# Fitting a minibinder to a mixed helix and strand surface

A site that mixes hydrophobic side chains, charged groups and exposed backbone poses a chemical problem: a binder must cover the greasy parts without depriving the polar ones of partners. The target here, a probable molybdenum cofactor guanylyltransferase from Aneurinibacillus, presented such a surface to an 84-residue minibinder.

Target sequence: MEGIILAGGHSSRMGQPKELLLVEGVPLIERTRRLLTPVMDRCVIISNHPERLKMIPNEVPIYPDDIPGQGPLGGIVTAMRVATSDILFVVACDMPALEADVVLQLCDRASMLEKEYDIIYPVWSGRAHPLCALYHRRVWPFAEALLKDGRRRMFDLIDGRRTFAWDATLSFPTDPFCNINTVQDYDEFQKGERV

Starting binder: MSEAEEIRRRLRRYRRRYRIPVRVKTPAYEVLILVDEDGNPGILGNPLDEEVAEGLRRLLERFGDDPEALERAVAEFLEEVERR

Predicted complex (target, then binder):
């Protein structure tokens, strides 16, 4: 299983790249990498700004999007081209409360992707998190076709494949998937308004 | 134990193979009953609140040895919950 870290999304409201925001003194992308490294056979970063990522160990490959401006789906298509494993754990760098138990519980479901499912994503308190989820590499031709048709929404991929939406609300007492999208979100997280 | 052995042990625990003897999908629910390599059952669902989770757990205890009976019981339970 490979870890795919999607970085370098546009963060116009933040004034700086979200993947470089510090949580407890550590950039979000490095925190994310540290969660995946013990569990994954290898990790790969998708970023159009490798110059921002000098804190990442040299052995971690960094690839730009094959086709710029295609959002997370574009990053996933690039990841499926460069991947060497059939099962990919895809994660964005905007979840400061993400913890190892989330990664481990998702990985526990990986064998479901061998025959039964193409995609497994968590739902927490009614919110879907397709950018912290398992994807089988076999979806690659379908994902490419979506991009060629000008379709870039994650749920276009998900709805077109054999997908299980795992309601993880009872598995985690607090929201491990909470996102940072604004300066207010970041400030609230830093004040500990979430446990 | 070495750090490498501990990591490898954790990976084996979290990379179990599953069979899916029960799969029920209704307009409002999707539920899977999994069985791991050691025969331990698990429940996945969407949505899966405390009431649904407890009801499914009780059905698993009652019908766990008979996948066809369990599947019918899960389907009937979910239809009942949907009507509420």
């Amino acid at each position: 299983m490979e870890g795919i870290i999607l970085a370098g999304g546009h963060s116009s409201r933040m004034g700086q790249p979200k993947e470089l925001l510090l949580v407890e003194g550590v950039p979000l992308i490095e925190r994310t990498r540290r969660l995946l490294t013990p569990v994954m056979d290898r990790c790969v970063i998708i970023s159009n700004h490798p110059e921002r990522l000098k804190m990442i160990p040299n052995e971690v490959p960094i690839y730009p999007d094959d086709i710029p401006g295609q959002g997370p789906l574009g990053g996933i298509v690039t990841a499926m081209r460069v991947a060497t494993s059939d099962i990919l754990f895809v994660v964005a760098c905007d979840m400061p409360a993400l913890e190892a138990d989330v990664v481990l519980q998702l990985c526990d479901r990986a064998s479901m992707l061998e025959k039964e499912y193409d995609i497994i994503y968590p739902v927490w308190s009614g919110r879907a998190h397709p950018l912290c989820a398992l994807y089988h590499r076999r979806v690659w031709p379908f994902a490419e076709a979506l991009l060629k048709d000008g379709r870039r929404r994650m749920f276009d991929l998900i709805d077109g494949r054999r997908t299980f939406a795992w309601d993880a609300t009872l598995s985690f007492p607090t929201d491990p998937f909470c996102n940072i999208n604004t300066v207010q979100d970041y400030d609230e997280f830093q004040k500990g308004e979430r446990v | 134990m070495s750090e490498a052995e501990e990591i490898r042990r954790r990976l084996r625990r979290y990379r179990r193979r599953y069979r899916i003897p029960v799969r029920v999908k209704t307009p409002a629910y999707e539920v899977l009953i999994l069985v791991d390599e050691d025969g331990n059952p698990g429940i996945l669902g969407n949505p899966l609140d405390e009431e649904v989770a407890e009801g499914l757990r009780r059905l698993l205890e009652r019908f766990g040895d008979d996948p066809e009976a369990l599947e019918r019981a899960v389907a009937e339970f979910l239809e009942e919950v949907e009507r509420r």

All structures and binding effects described here were computed, and none was measured at the bench. Target residues are always labelled as such; all others belong to the binder.

Initially, the binder's first helix lay against target P38, V39 and L104, while its third strand ran beside target F164 to D167. Each round was compared with the working design, the best obtained up to that point.

## Round 1: R16Y, Y18Q, E30W, E50Y

With R16Y, Y18Q, E30W and E50Y, the binder ranked far lower and was dropped. Loop residues R16 and Y18 had hydrogen-bonded to target S111 through their backbones, and Y18 also to target D108. E30, in the second strand, had rested on target F164, and E50, in the second helix, on target L170. The variant could not be placed reliably, leaving the cause unclear.

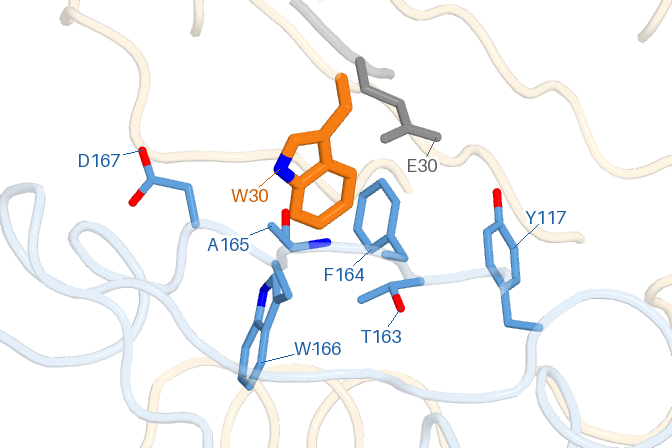
E30W overlaid on the earlier pose near target Y117 and F164, with the old side chain gray, the new one orange and target residues blue. Each close-up shows one of several predicted models, with close polar atoms joined by dashes; the description keeps to bonds found in a majority of the models.

## Round 2: G45A

The third-strand replacement G45A was predicted to bind more tightly and was kept. The binder shifted: the backbone hydrogen bond of position 45 moved from target D167 to target A165, and I43 took over the pairing with target D167. Some loop contacts with target S111 and D108 were lost. Alanine restricts the backbone more than glycine does, which may have favored the new strand alignment.

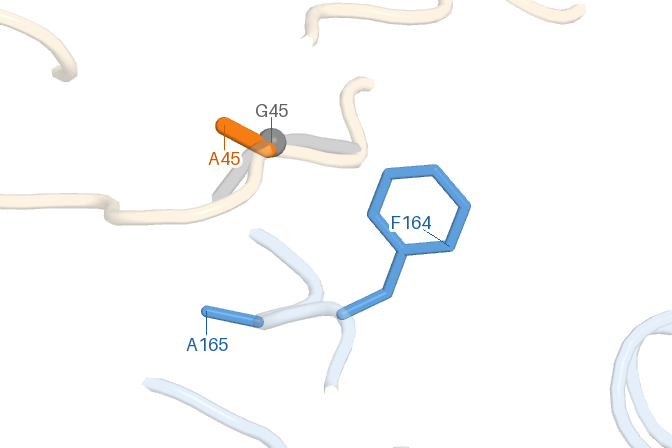
G45A beside target F164 and A165, with the old binder overlaid on the new pose.

## Round 3: V24L, E30D, A45G, R57A

Combining V24L, E30D, A45G and R57A lowered the ranking sharply. No dependable complex emerged. The set reversed the previous gain and removed the salt bridge from second-helix R57 to target D167, either of which could have mattered. V24 had made no lasting contact.

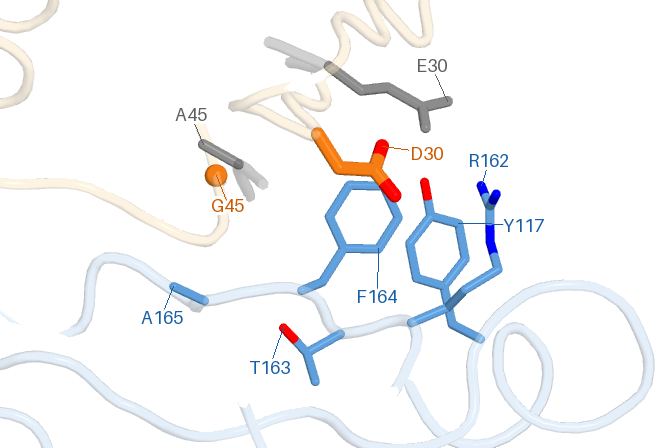
E30D and A45G overlaid on the earlier pose near target Y117, F164 and A165.

## Round 4: L11W, N46S

The pair L11W and N46S was predicted to bind far more weakly. In the first helix, L11 had nestled against target V39 and L104; in the third strand, N46 had hydrogen-bonded to the backbone of target T163. The variant's placement was too uncertain to explain the loss.

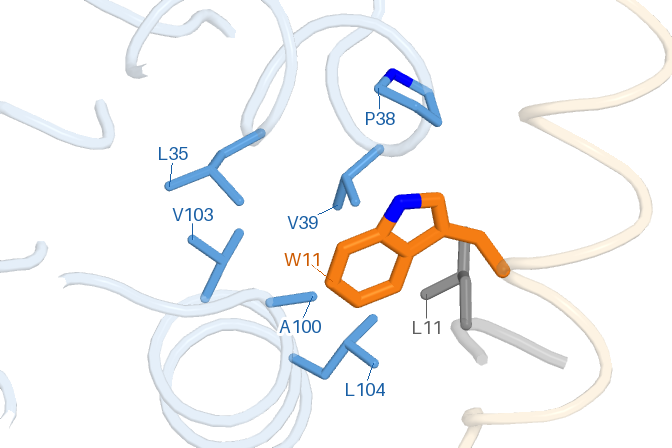
L11W overlaid on the earlier pose near target P38, V39 and L104.

## Round 5: A4G, A45L

A4G with A45L ranked far lower. A4 had only grazed target P38, but glycine can destabilize a helix, and leucine may have crowded the pairing with target A165. Without a trustworthy structure, both ideas remained conjecture.

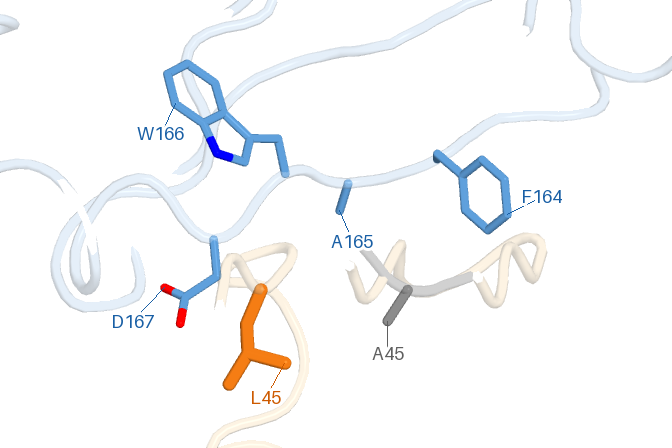
A45L overlaid on the earlier pose beside target F164 to D167.

## Round 6: L11W, E30D, L44F, N46S

Together, L11W, E30D, L44F and N46S ranked higher and became the working design. W11 kept leucine's contacts and reached target C107 and D108. F44, in the third strand, stayed on target F164 and W166 and added target R109. S46 preserved the bond to target T163 and touched target Y117. D30 left target F164 to hydrogen-bond with target Y117, although close to the like charge of target E116. Elsewhere, K25 formed a salt bridge with target E116, and P41 met target L170 and S171.

The aromatic rings plausibly covered more nonpolar surface. Yet L11W and N46S had fared badly in round 4, so their effect apparently depended on E30D, L44F or both.

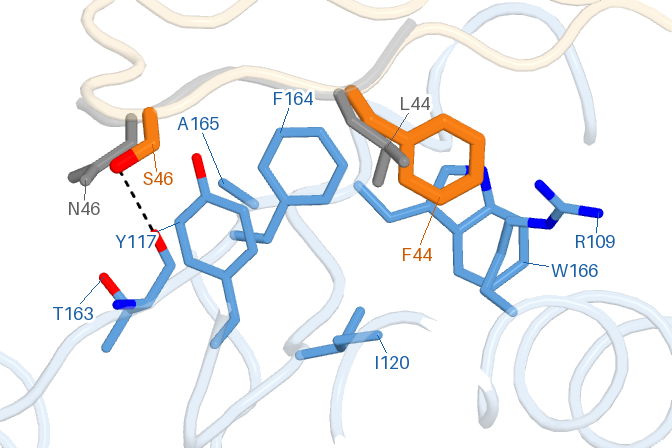
L44F and N46S among target R109, Y117, T163, F164 and W166.

## Round 7: W11F, R57Y

Predicted binding was much weaker with W11F and R57Y. No reliable pose was found. A smaller ring may have covered less of the patch between target V39 and D108, and tyrosine could not reproduce arginine's salt bridge to target D167.

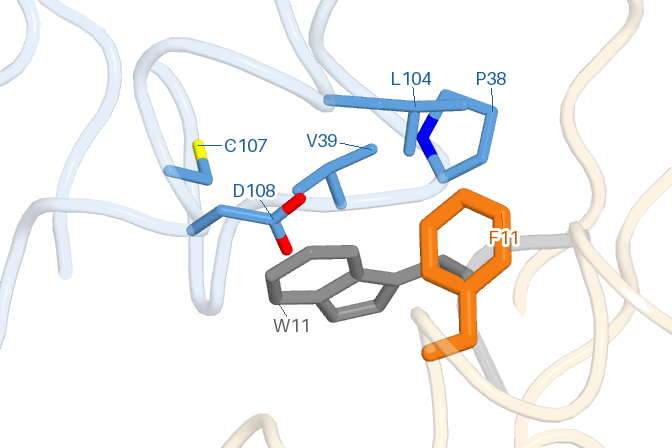
W11F near target V39, L104, C107 and D108.

## Round 8: D30E, A53S

The variant carrying D30E and A53S ranked lower. E30 exchanged the bond to target Y117 for a salt bridge with target R162 and contact with target F164, while second-helix S53 hydrogen-bonded to target D167. However, K25 and P41 lost the partners gained in round 6, which may have outweighed these attractive local additions.

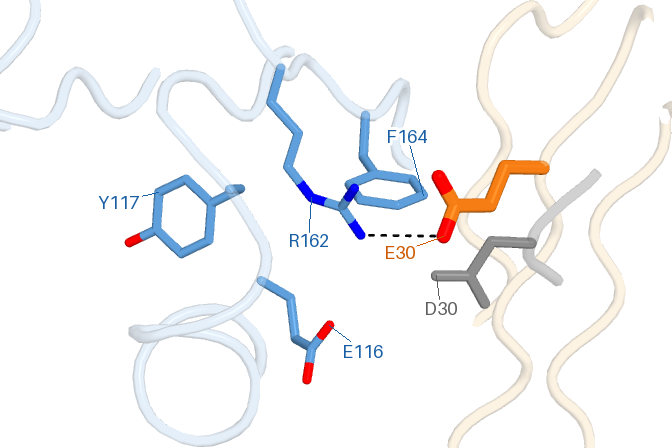
D30E among target E116, Y117, R162 and F164.

## Round 9: W11R, P27K, F44L, A45G

A steep fall in rank followed W11R, P27K, F44L and A45G. The binder had no convincing placement. Putting a charge near target V39 and L104 was one likely cost, and reversing two retained third-strand replacements was another.

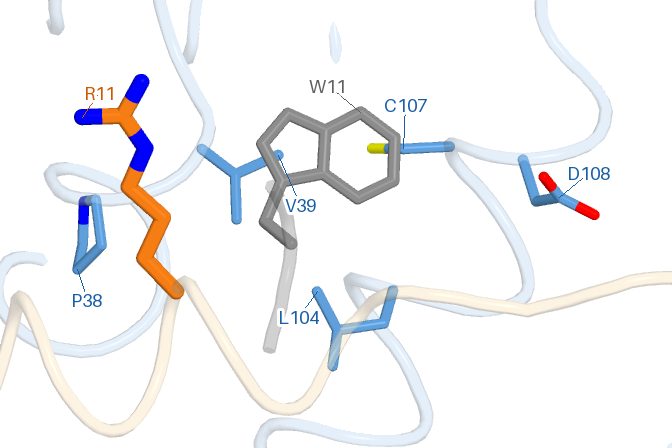
W11R overlaid on the earlier pose near target V39, L104 and D108.

## Round 10: N40M, D49S

N40M and D49S gave tighter predicted binding, and both entered the working design. N40, in the third strand, had lacked a regular partner, whereas the longer, less polar methionine lay against target Q105 and S171. Loop position 49 made no lasting contact before or after. The contacts thus pointed to M40, although it was never tested alone.

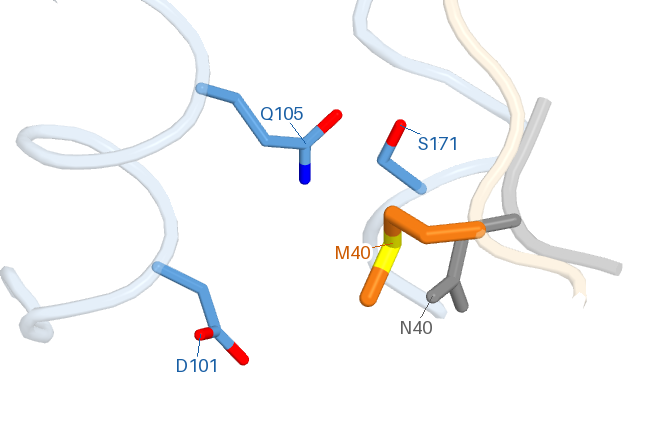
N40M near target D101, Q105 and S171.

## Round 11: R8D, A45V

R8D plus A45V ranked lower. In the first helix, R8 had leaned on target P38, which the shorter aspartate scarcely reached. V45 retained the backbone bond to target A165, but M40 lost target Q105. Either reduced helix packing or valine's branched bulk could have been responsible.

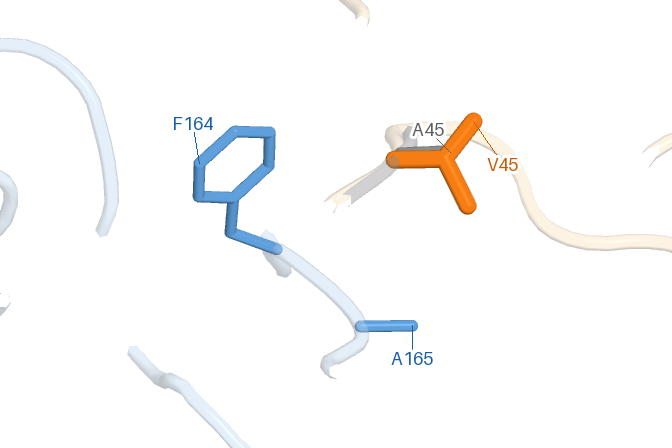
A45V beside target F164 and A165.

## Round 12: R23V, P41D

With R23V and P41D, the binder was predicted to bind far more weakly. V23, in the first strand, gave up the salt bridge to target E116. D41 lost proline's contact with target L170 and its backbone bond to target S171, and neighboring M40 disengaged too. A carboxylate was probably a poor substitute for a nonpolar ring beside leucine, though the lost salt bridge may have mattered as much.

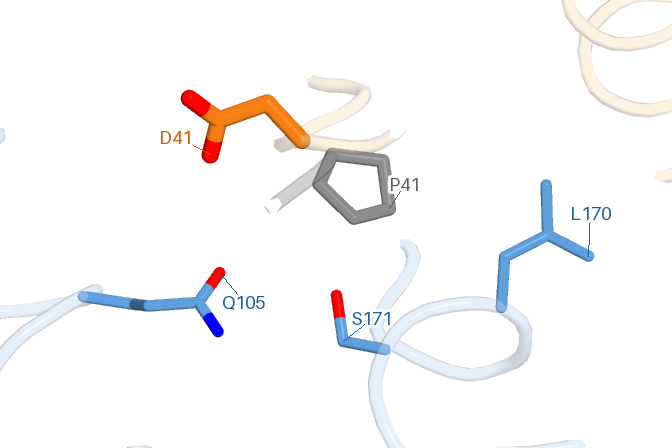
P41D near target Q105, L170 and S171.

## Round 13: P27K

P27K left the ranking essentially unchanged and was not adopted. Neither proline nor lysine engaged the target steadily from this loop, suggesting that the other replacements had driven the loss in round 9.

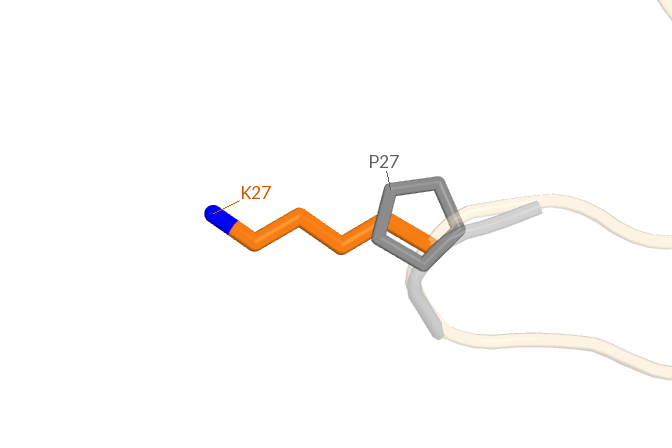
P27K, with no target residue near enough to be drawn.

## Round 14: I43L, A45L

The double replacement I43L and A45L ranked much lower. These positions had paired with the backbone of target D167 and A165, and the variant yielded no credible pose. Leucine at 45 was shared with round 5, making its bulk a suspect without clearing I43L.

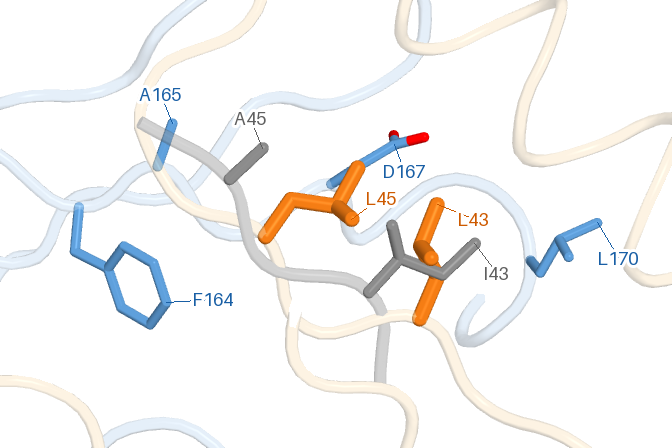
I43L and A45L overlaid on the earlier pose near target A165, D167 and L170.

## Round 15: E76R

Predicted binding stayed about level with E76R, so the working design stood. This third-helix position had no persistent target contact with either charge, which probably explained its tolerance.

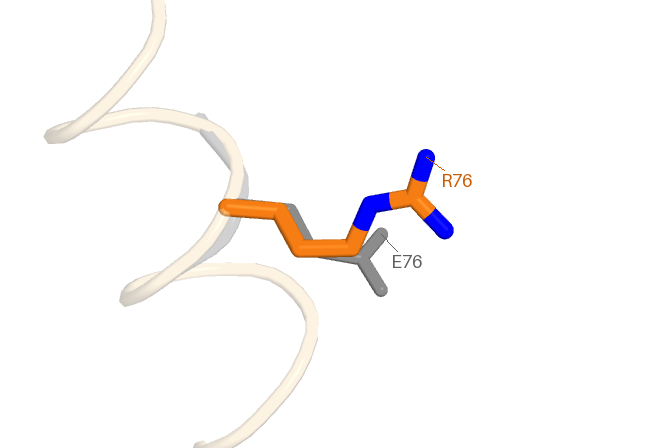
E76R, with no target residue within drawing distance.

## Round 16: M40R, P41L, I43L, A45G

Introducing M40R, P41L, I43L and A45G weakened predicted binding greatly. All four lay in the third strand, where the original residues had engaged target Q105, A165, D167, L170 and S171. The new complex was too uncertain to apportion the loss.

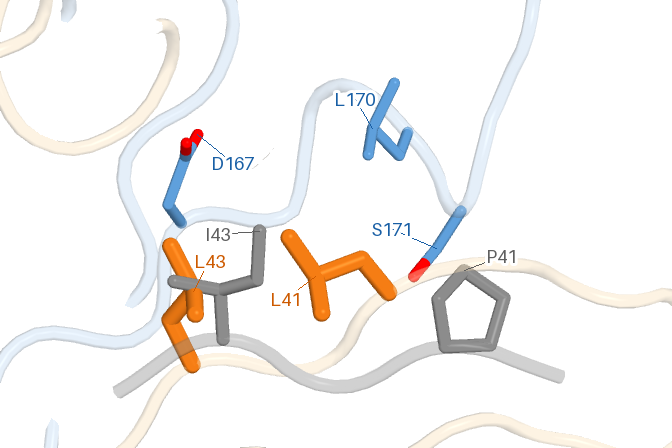
I43L and P41L overlaid on the earlier pose near target D167, L170 and S171.

## Round 17: K25R

K25R ranked about the same and was not carried forward. From the first strand, arginine formed a salt bridge with target E116 just as lysine had, suggesting that either positive side chain served.

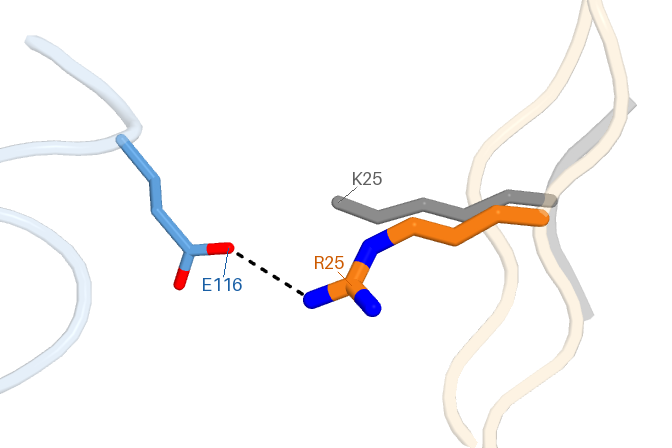
K25R beside target E116.

## What this target wants from a binder

The best design came from round 10 and ranked far higher than the start. It carried L11W, E30D, N40M, L44F, G45A, N46S and D49S, and its interface was modelled with confidence.

Final binder: MSEAEEIRRRWRRYRRRYRIPVRVKTPAYDVLILVDEDGMPGIFASPLSEEVAEGLRRLLERFGDDPEALERAVAEFLEEVERR

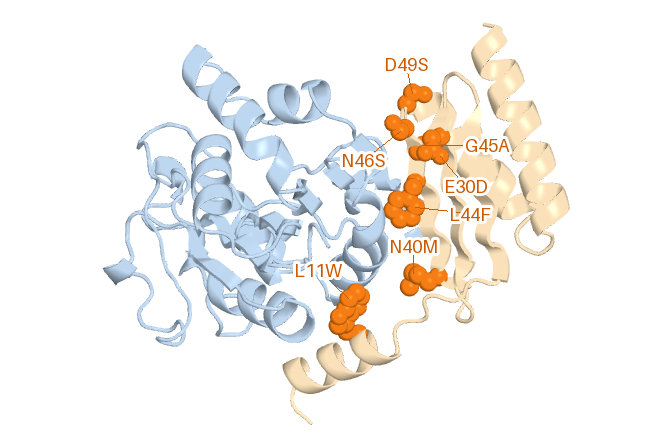
The final complex, with the target pale blue, the binder pale orange and side chains that differ from the start as orange spheres.

The predictions favor a strand that pairs with the backbone of target A165 and D167 through positions 45 and 43. Alanine at 45 was the only gain traced to a single replacement. Glycine ranked lower there, as did valine and leucine in combinations.

Around that strand, they favor aromatic W11 on target V39 and L104 and aromatic F44 on target F164 and W166, accompanied by the short polar D30 and S46. Nonpolar M40 and P41 cover target Q105, L170 and S171. Positive side chains at 23 and 25 complement target E116, and one at 57 complements target D167.

The predictions disfavor designs with bulk at 45, charge at 11 or 41, or no arginine at 23 or 57. Those cautions rest on grouped replacements, and as rounds 4 and 6 showed, the same replacements can fare very differently in different company.